# Side-chain choices for a minibinder against a Nosematidae reverse transcriptase

Target, a reverse transcriptase from Nosematidae (possibly a single domain): MENDSAEIRVDTRIGTDIKVSHNKPDILVFDKKRKEILIVEVGRTNLDRLSIVENEKLRKYDLLANELGAIHEARTKIVPYVMTWDGVVTKYHKKYIRELEIKPFLEAYIQYIVL

Starting minibinder, 94 residues: SEAEAYDNVIANLNRLLEDVERDGPSIPETLRRISEQIAKLPYLTFTARPLGGGRYDVSLVQRVKLERNLPAALQVAILVAQILKAAARVARNQ

The two are predicted to dock like this:
């Protein structure tokens, strides 16, 4: 039953302490049928830090991605979704969006089975 | 149509993000507006459970068997994450 489902989780706590743990990504997509895991990290920053923040998110979750891949015998990918406060993105952003929206692998990531 | 429903929800969530960034809606109102928009979409469920002290346990779960709307559903999830992060940032700066 669970092998035929995918789950997206947005697990955010709103309060006085908003430091996000390295084991609580913004969005986790687990395609159980295809054994694929997508970690999507959403960020906002200043224009001069766009590329820095993108790389930080990629490296921040490397260990989590490797652990989840080993535990679930799944392929993992980290996709940084970072922009400025007025919506400016890096030149790499279109590549990340294309990977999320167009590739057959990404489209299968979000398959959910009603339980 | 289902595609129109996603487009409308995406547009309304973008408006909510703008409102939150201007410190407009309260946290409970923000969560209510997210829930209201997600309820218009098939196969998505948004929940926000109060934990006390102004904190919430939030989840968005998608039950999609068809690939047709997967990019739109992921875009909705990204928008919800952006709204929640903006709301948390604004609350922190209070």
């Amino acid at each position: 039953m669970e092998n035929d489902s995918a789950e997206i989780r947005v697990d955010t706590r709103i309060g006085t302490d908003i430091k996000v743990s390295h084991n609580k990504p913004d969005i986790l997509v687990f395609d159980k049928k295809r054994k694929e895991i997508l970690i999507v990290e959403v960020g906002r920053t200043n224009l001069d830090r766009l590329s820095i923040v993108e790389n930080e998110k990629l490296r921040k979750y490397d260990l989590l991605a490797n652990e989840l891949g080993a535990i679930h015998e799944a392929r993992t990918k980290i996709v940084p979704y970072v922009m400025t406060w007025d919506g400016v993105v890096t030149k790499y952003h279109k590549k990340y969006i294309r990977e999320l929206e167009i590739k057959p692998f990404l489209e299968a990531y979000i398959q959910y089975i009603v339980l | 149509s289902e595609a129109e429903a996603y487009d409308n929800v995406i547009a309304n969530l973008n408006r909510l993000l703008e409102d939150v960034e201007r410190d407009g809606p309260s946290i409970p109102e923000t969560l209510r507006r997210i829930s209201e928009q997600i309820a218009k979409l098939p196969y998505l469920t948004f929940t926000a459970r109060p934990l006390g002290g102004g904190r919430y346990d939030v989840s968005l779960v998608q039950r999609v068997k068809l690939e047709r709307n997967l990019p739109a559903a992921l875009q909705v999830a990204i928008l919800v994450a952006q709204i929640l992060k903006a709301a948390a940032r604004v609350a922190r700066n209070q």

The site was a largely hydrophobic surface formed by the target's strands and neighboring helices. Binder helix 3 lay across it, with P71 against target E101, L74 against target L100, and A77, I78, A81 and Q82 covering target I27, V42 and Y81. Further along, K85 formed a salt bridge with target D26, and R89 rested on target W85. On the flanks, L60 of strand 2 met target V10, and E21 of helix 1 paired with target R44.

All structures and changes in binding here were predictions, not measurements. Each variant was built on the best design so far and compared with it, and only favored variants were carried forward. Residues belong to the binder unless marked as the target's.

## Helix 3 and its flanks

L31F and A81V together were favored by the calculation, and both were kept. In helix 3, A81 had touched target I27 and V42. Valine held those contacts and reached target D26, whereas position 31 in helix 2 had no lasting target contact with either side chain. Elsewhere, E67 gained a salt bridge with target K33, L70 met target I8, and K85 traded its packing against target D26 and V42 for a hydrogen bond to the latter's backbone. Fuller packing by valine was a plausible explanation, but neither edit was tested alone.

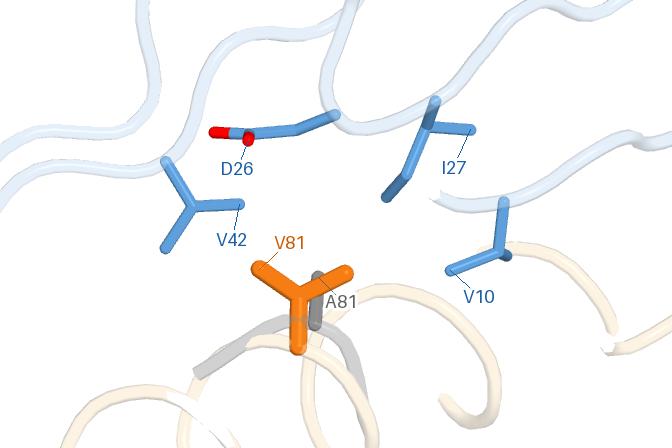
A81V beside target V10, D26, I27 and V42, with the old side chain in gray, the new one in orange and target residues in blue. In every panel, a dashed line is a polar contact in that particular model; only those that persist from model to model count as bonds in the text.

N14A, in helix 1, made no appreciable difference and was set aside. Alanine lay against target Y109 just as asparagine had, suggesting that the amide added little. L60 gained a backbone hydrogen bond with target V10, while I78 lost touch with target V40.

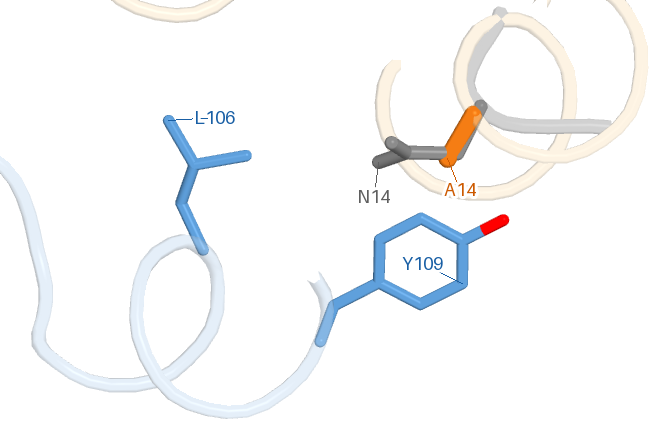
N14A with target L106 and Y109.

When N14A was combined with V58D, the calculation favored the pair, which became the best design so far. V58 in strand 2 had only grazed target V10 and D11, whereas aspartate formed salt bridges with target R13 and K24. Because N14A alone had been neutral, the gain probably came from placing a carboxylate near these basic side chains.

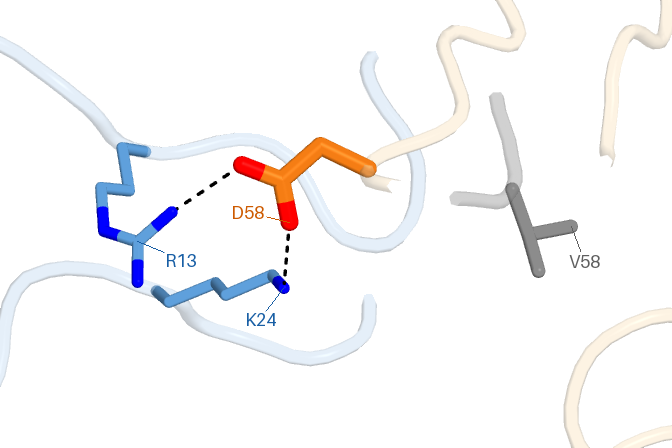
V58D with target R13 and K24, the old binder superimposed on the new pose.

V81E was neither favored nor disfavored, so valine stayed. Glutamate still lay against target D26 and V42, but it lost target I27 and brought its negative charge close to target D11 and D26. K85 regained its packing against target V42. That may have offset some repulsion, though the contacts did not fully explain the tolerance.

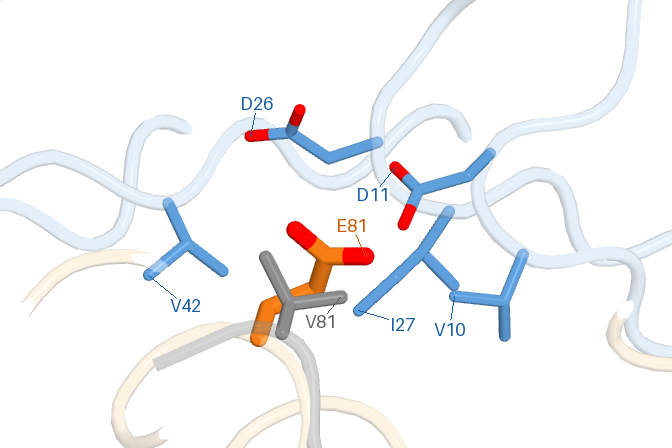
V81E among target V10, D11, D26, I27 and V42.

The strand 2 edits S59N and V61L also left the prediction about level. Position 59 remained in only light contact with target V10 and T12, while position 61 switched from target V10 to target E7. In helix 1, I10 lost its contact with target L106. Both edits preserved the general character of their side chains, which may be why little changed.

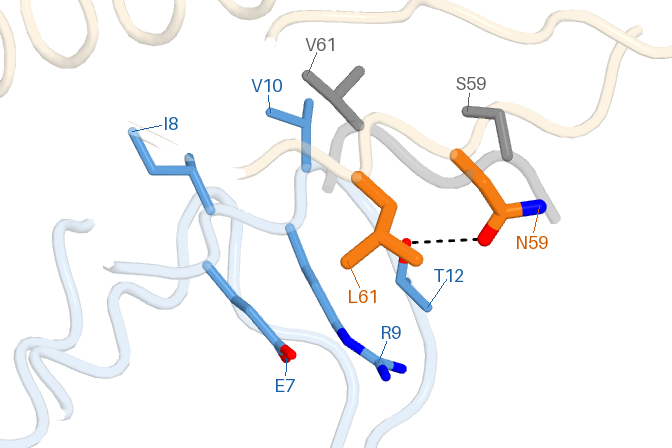
V61L and S59N with target E7, I8, R9, V10 and T12, the old binder overlaid on the new pose.

## Where helices 1 and 3 met the target's helices and sheet

D58P with L74E was strongly disfavored by the calculation. Proline gave up the salt bridges to target R13 and K24. Glutamate lost leucine's packing against target L100 and merely brushed target K103 and L106, and the binder shifted on the target. Either edit could have done the damage: proline lacks the backbone NH used in strand pairing, and a carboxylate is costly to bury among hydrophobic groups.

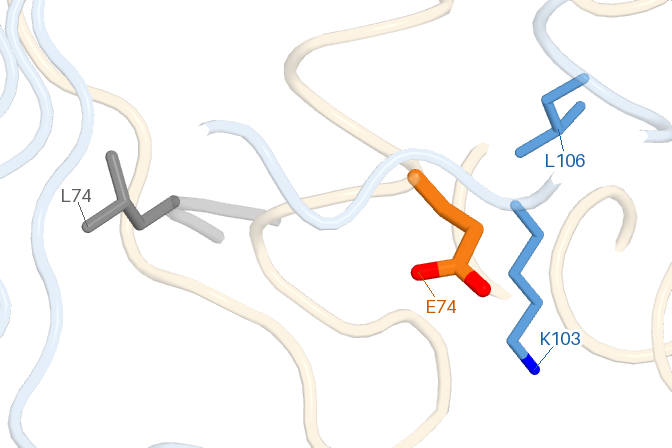
L74E with target K103 and L106, the old binder superimposed on the new pose.

The calculation also heavily disfavored L17F with L74A. Phenylalanine reached target I113, where L17 had made no persistent contact, and L66 picked up target S5. Alanine at 74, however, lost target L100 and only skimmed target I8. The large losses with both replacements of L74 suggested that its hydrophobic bulk mattered, although each came with another edit.

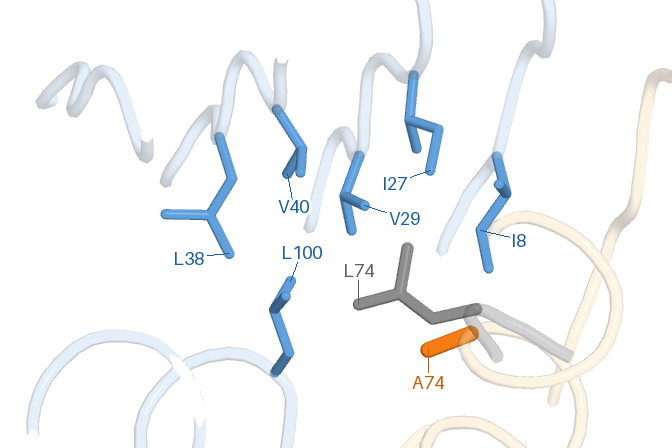
L74A with target I8, I27, V29, L38, V40 and L100.

E18K came out about even with the best design so far. Both side chains lay against target I113, and helix 1 added contacts with target Y109 through A11 packing and an R15 hydrogen bond. The tolerance of a charge reversal suggested that this contact relied on the side chain's carbon stem more than its charged tip.

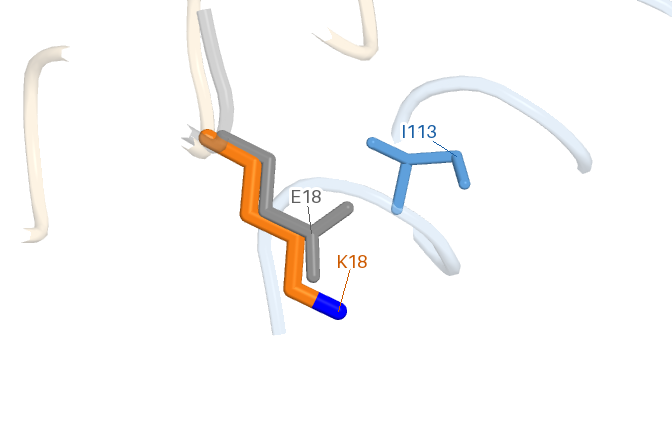
E18K next to target I113.

S59E together with P71R was disfavored. Glutamate at 59 lost serine's faint contacts with target V10, D11 and T12. P71 had rested on target E101, but in a shifted binding pose arginine paired with target D26 and lay against target V42, while L70 lost target A6. The new salt bridge apparently did not repay the rearrangement, though the edits could not be judged separately.

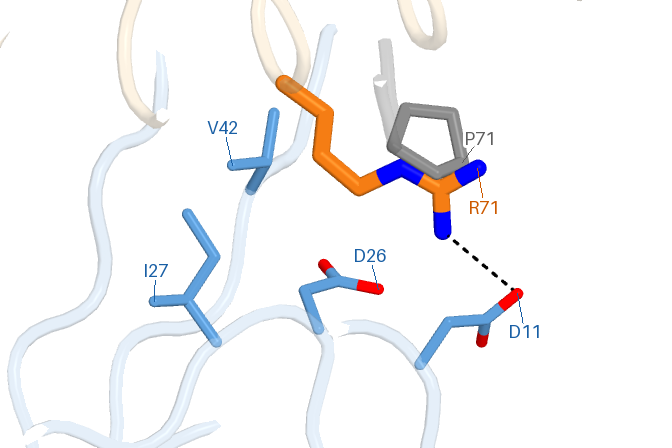
P71R with target D11, D26, I27 and V42, the old binder overlaid on the new pose.

Combining I78A with V81I gave a variant that the calculation strongly disfavored. I78 had covered target I27, V40 and Y81, and V81 had covered target D26, I27 and V42. Afterwards the binder could not be placed reliably, so there were no new contacts to interpret. Alanine may have hollowed out the central patch, or the larger isoleucine at 81 may have fitted poorly.

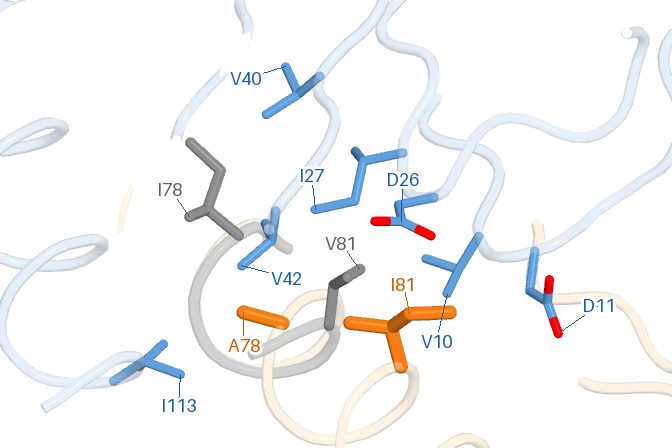
V81I and I78A with target residues including D26, I27, V40 and V42.

On its own, L17R was disfavored by the calculation. Neither side chain at this helix 1 position held a contact with the target, although I10 came away from target L106. The effect was therefore probably indirect, perhaps because leucine helped seat the helix against the rest of the binder in a way that charged arginine could not.

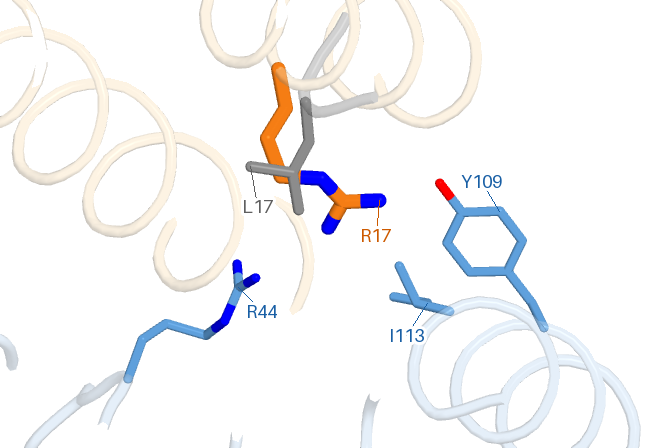
L17R with target R44, Y109 and I113.

Q75R and Q82R, both in helix 3, were disfavored by a wide margin. Position 75 kept target L106 but lost target I102, and position 82 moved from target V42 to target V114. I10 gained target Y109, while L70 lost target A6. Neither arginine found a salt bridge, so long, charged side chains may have been a poor match for this hydrophobic surface.

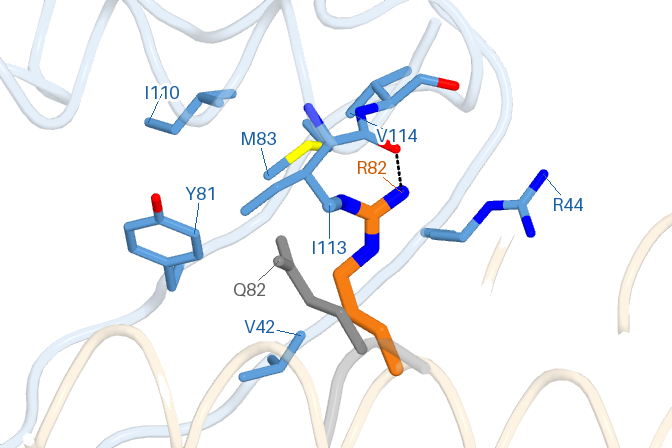
Q82R with target V42, R44, Y81, M83, I110, I113 and V114.

## Strand 2, the adjoining loop and the target's N-terminal segment

The calculation was indifferent to R15L with R63N. In helix 1, leucine lost arginine's glancing contacts with target Y109 and I113. In strand 2, R63 had skimmed target A6, E7 and I8, and asparagine skimmed only target E7. Neither arginine seemed to be contributing much in this design.

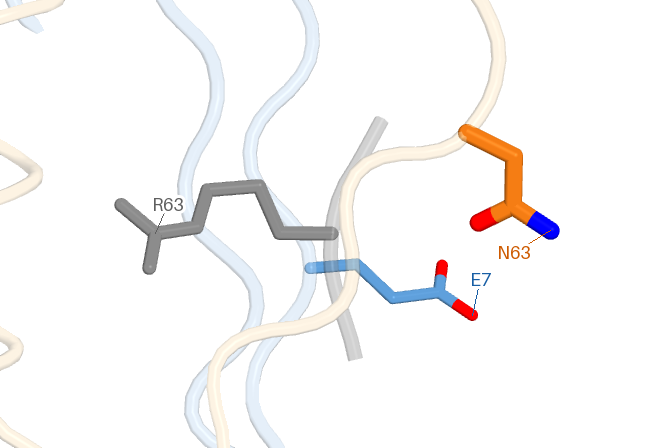
R63N beside target E7, the old binder superimposed on the new pose.

V61I with A73H was sharply disfavored. V61 had lain against target V10, and A73 in helix 3 had just reached target I8, but the variant yielded no trustworthy binding arrangement. Since valine to isoleucine is a modest change, crowding by the histidine ring was the more tempting explanation, though an untested one.

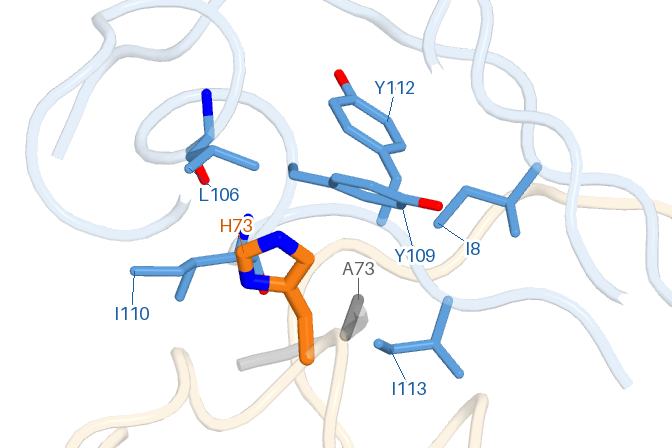
A73H with target I8, L106, Y109, I110, Y112 and I113.

D7E and K65A left the result essentially unchanged. In helix 1, position 7 exchanged a light touch on target K103 for packing against target F105, while A11 and A14 gained target Y109 and I113, respectively. In the loop, K65 had grazed target D4, S5 and A6, and alanine grazed only target S5. The added helix contacts brought no net benefit.

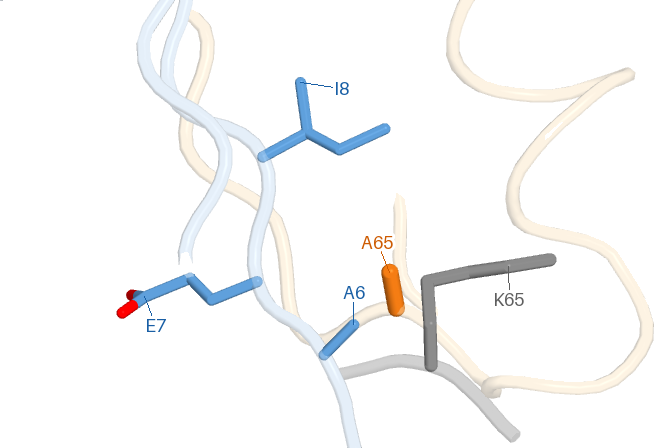
K65A with target A6, E7 and I8.

K65P with V81A was likewise neutral in the calculation. Proline stayed loosely against target D4 and S5, and alanine kept target I27 and V42 but lost target D26. L84 gained target D11, and K85 packed against target V42 instead of hydrogen bonding to its backbone. Valine was retained, but this result cautioned against giving it sole credit for the earlier gain with L31F.

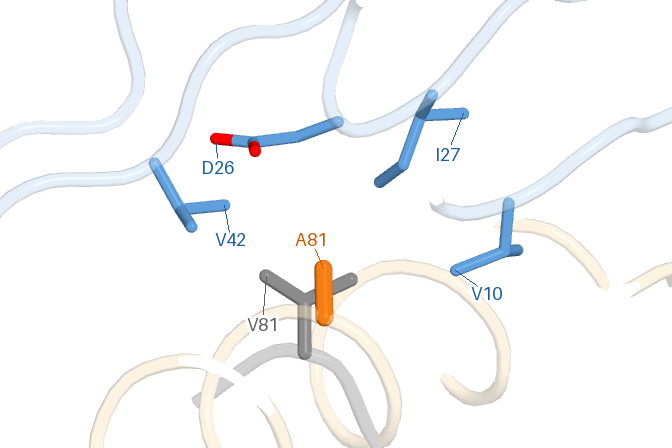
V81A with target V10, D26, I27 and V42.

The single loop edit L66D was favored by the calculation and carried forward. Its own contact remained marginal, moving from target D4 to target S5. Its neighbors changed more: R63 settled against target M1 and D4, and V64 formed a backbone hydrogen bond with target S5. Aspartate often suits exposed turns better than leucine, and here it may have helped strand 2 pair further along the target.

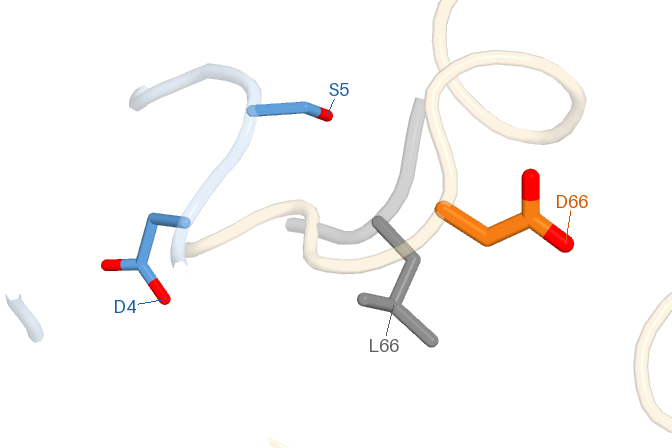
L66D near target D4 and S5.

## Helix 1 and the start of helix 3

A11K with L70P was strongly disfavored by the calculation. Position 11 only brushed target Y109 with either side chain. L70 had packed against target A6 and I8, which proline scarcely reached. R63 also lost target M1, V64 its hydrogen bond to target S5, and K65 a salt bridge with target D4. The clustering of these losses pointed toward proline disturbing the junction of loop and helix, without clearing A11K.

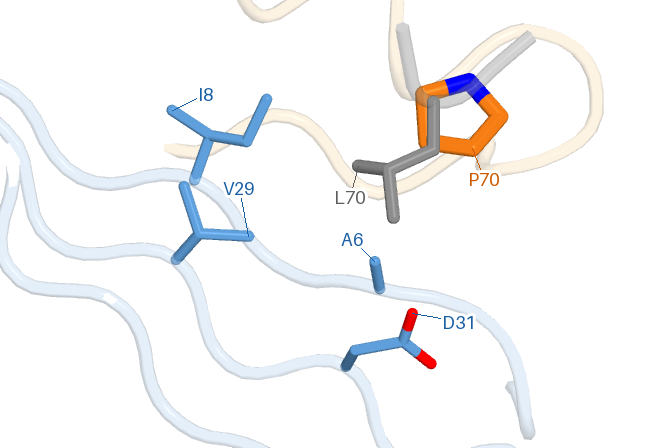
L70P with target A6, I8, V29 and D31.

The calculation favored E18H with Y56W, and both were kept. Histidine lay against target I113 as glutamate had, position 56 in strand 2 had no stable target contact before or after, and K65 lost a backbone hydrogen bond to target S5. These contacts did not explain the gain or show which edit supplied it.

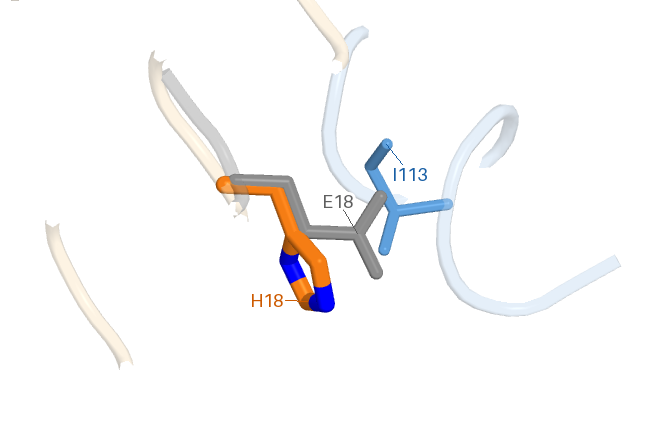
E18H next to target I113.

## The whole interface

That variant was the best overall, and the calculation strongly favored it over the start. It carried N14A, E18H, L31F, Y56W, V58D, L66D and A81V.

Final sequence: SEAEAYDNVIANLARLLHDVERDGPSIPETFRRISEQIAKLPYLTFTARPLGGGRWDDSLVQRVKDERNLPAALQVAILVVQILKAAARVARNQ

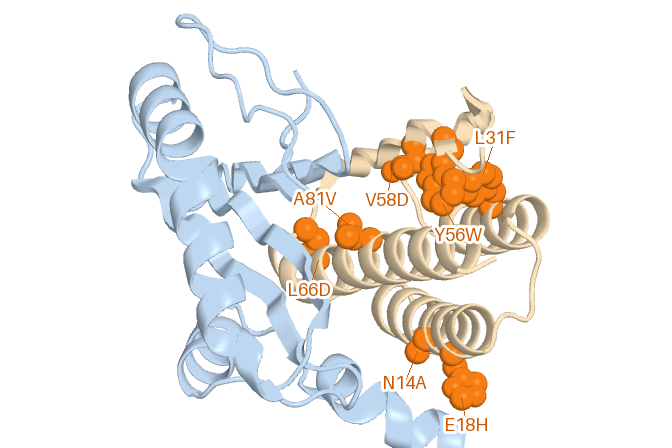
The final complex, with the target in pale blue, the binder in pale orange and side chains that differ from the start as orange spheres.

In this confidently predicted interface, helix 3 still covered the hydrophobic center, while L60, Q62 and V64 made backbone hydrogen bonds along target V10, I8, A6 and S5. Salt bridges surrounded them: D7 with target K103, E21 with target R44, R63 and K65 with target D4, E67 with target K33, and K85 with target D26. D58 now sat against the like-charged target D11, so its earlier salt bridges were not a constant feature.

Taken together, the predictions favored substantial aliphatic side chains at L70, L74 and I78, facing target A6, I8, L100, I27 and Y81, along with an intact pairing strand. They also favored aspartate at 58 and 66, and the pairs F31 with V81 and H18 with W56. Position 81 was nevertheless forgiving, as were 14, 18 and 65.

The predictions argued against arginine at 17, even without a direct target contact. On the less certain evidence of paired edits, they also disfavored shrinking 74 or 78, a negative charge at 74, proline at 58 or 70, a bulky residue at 73, and arginine at 71, 75 or 82. The favored designs kept the hydrophobic face of helix 3 intact and placed new charges around its edges.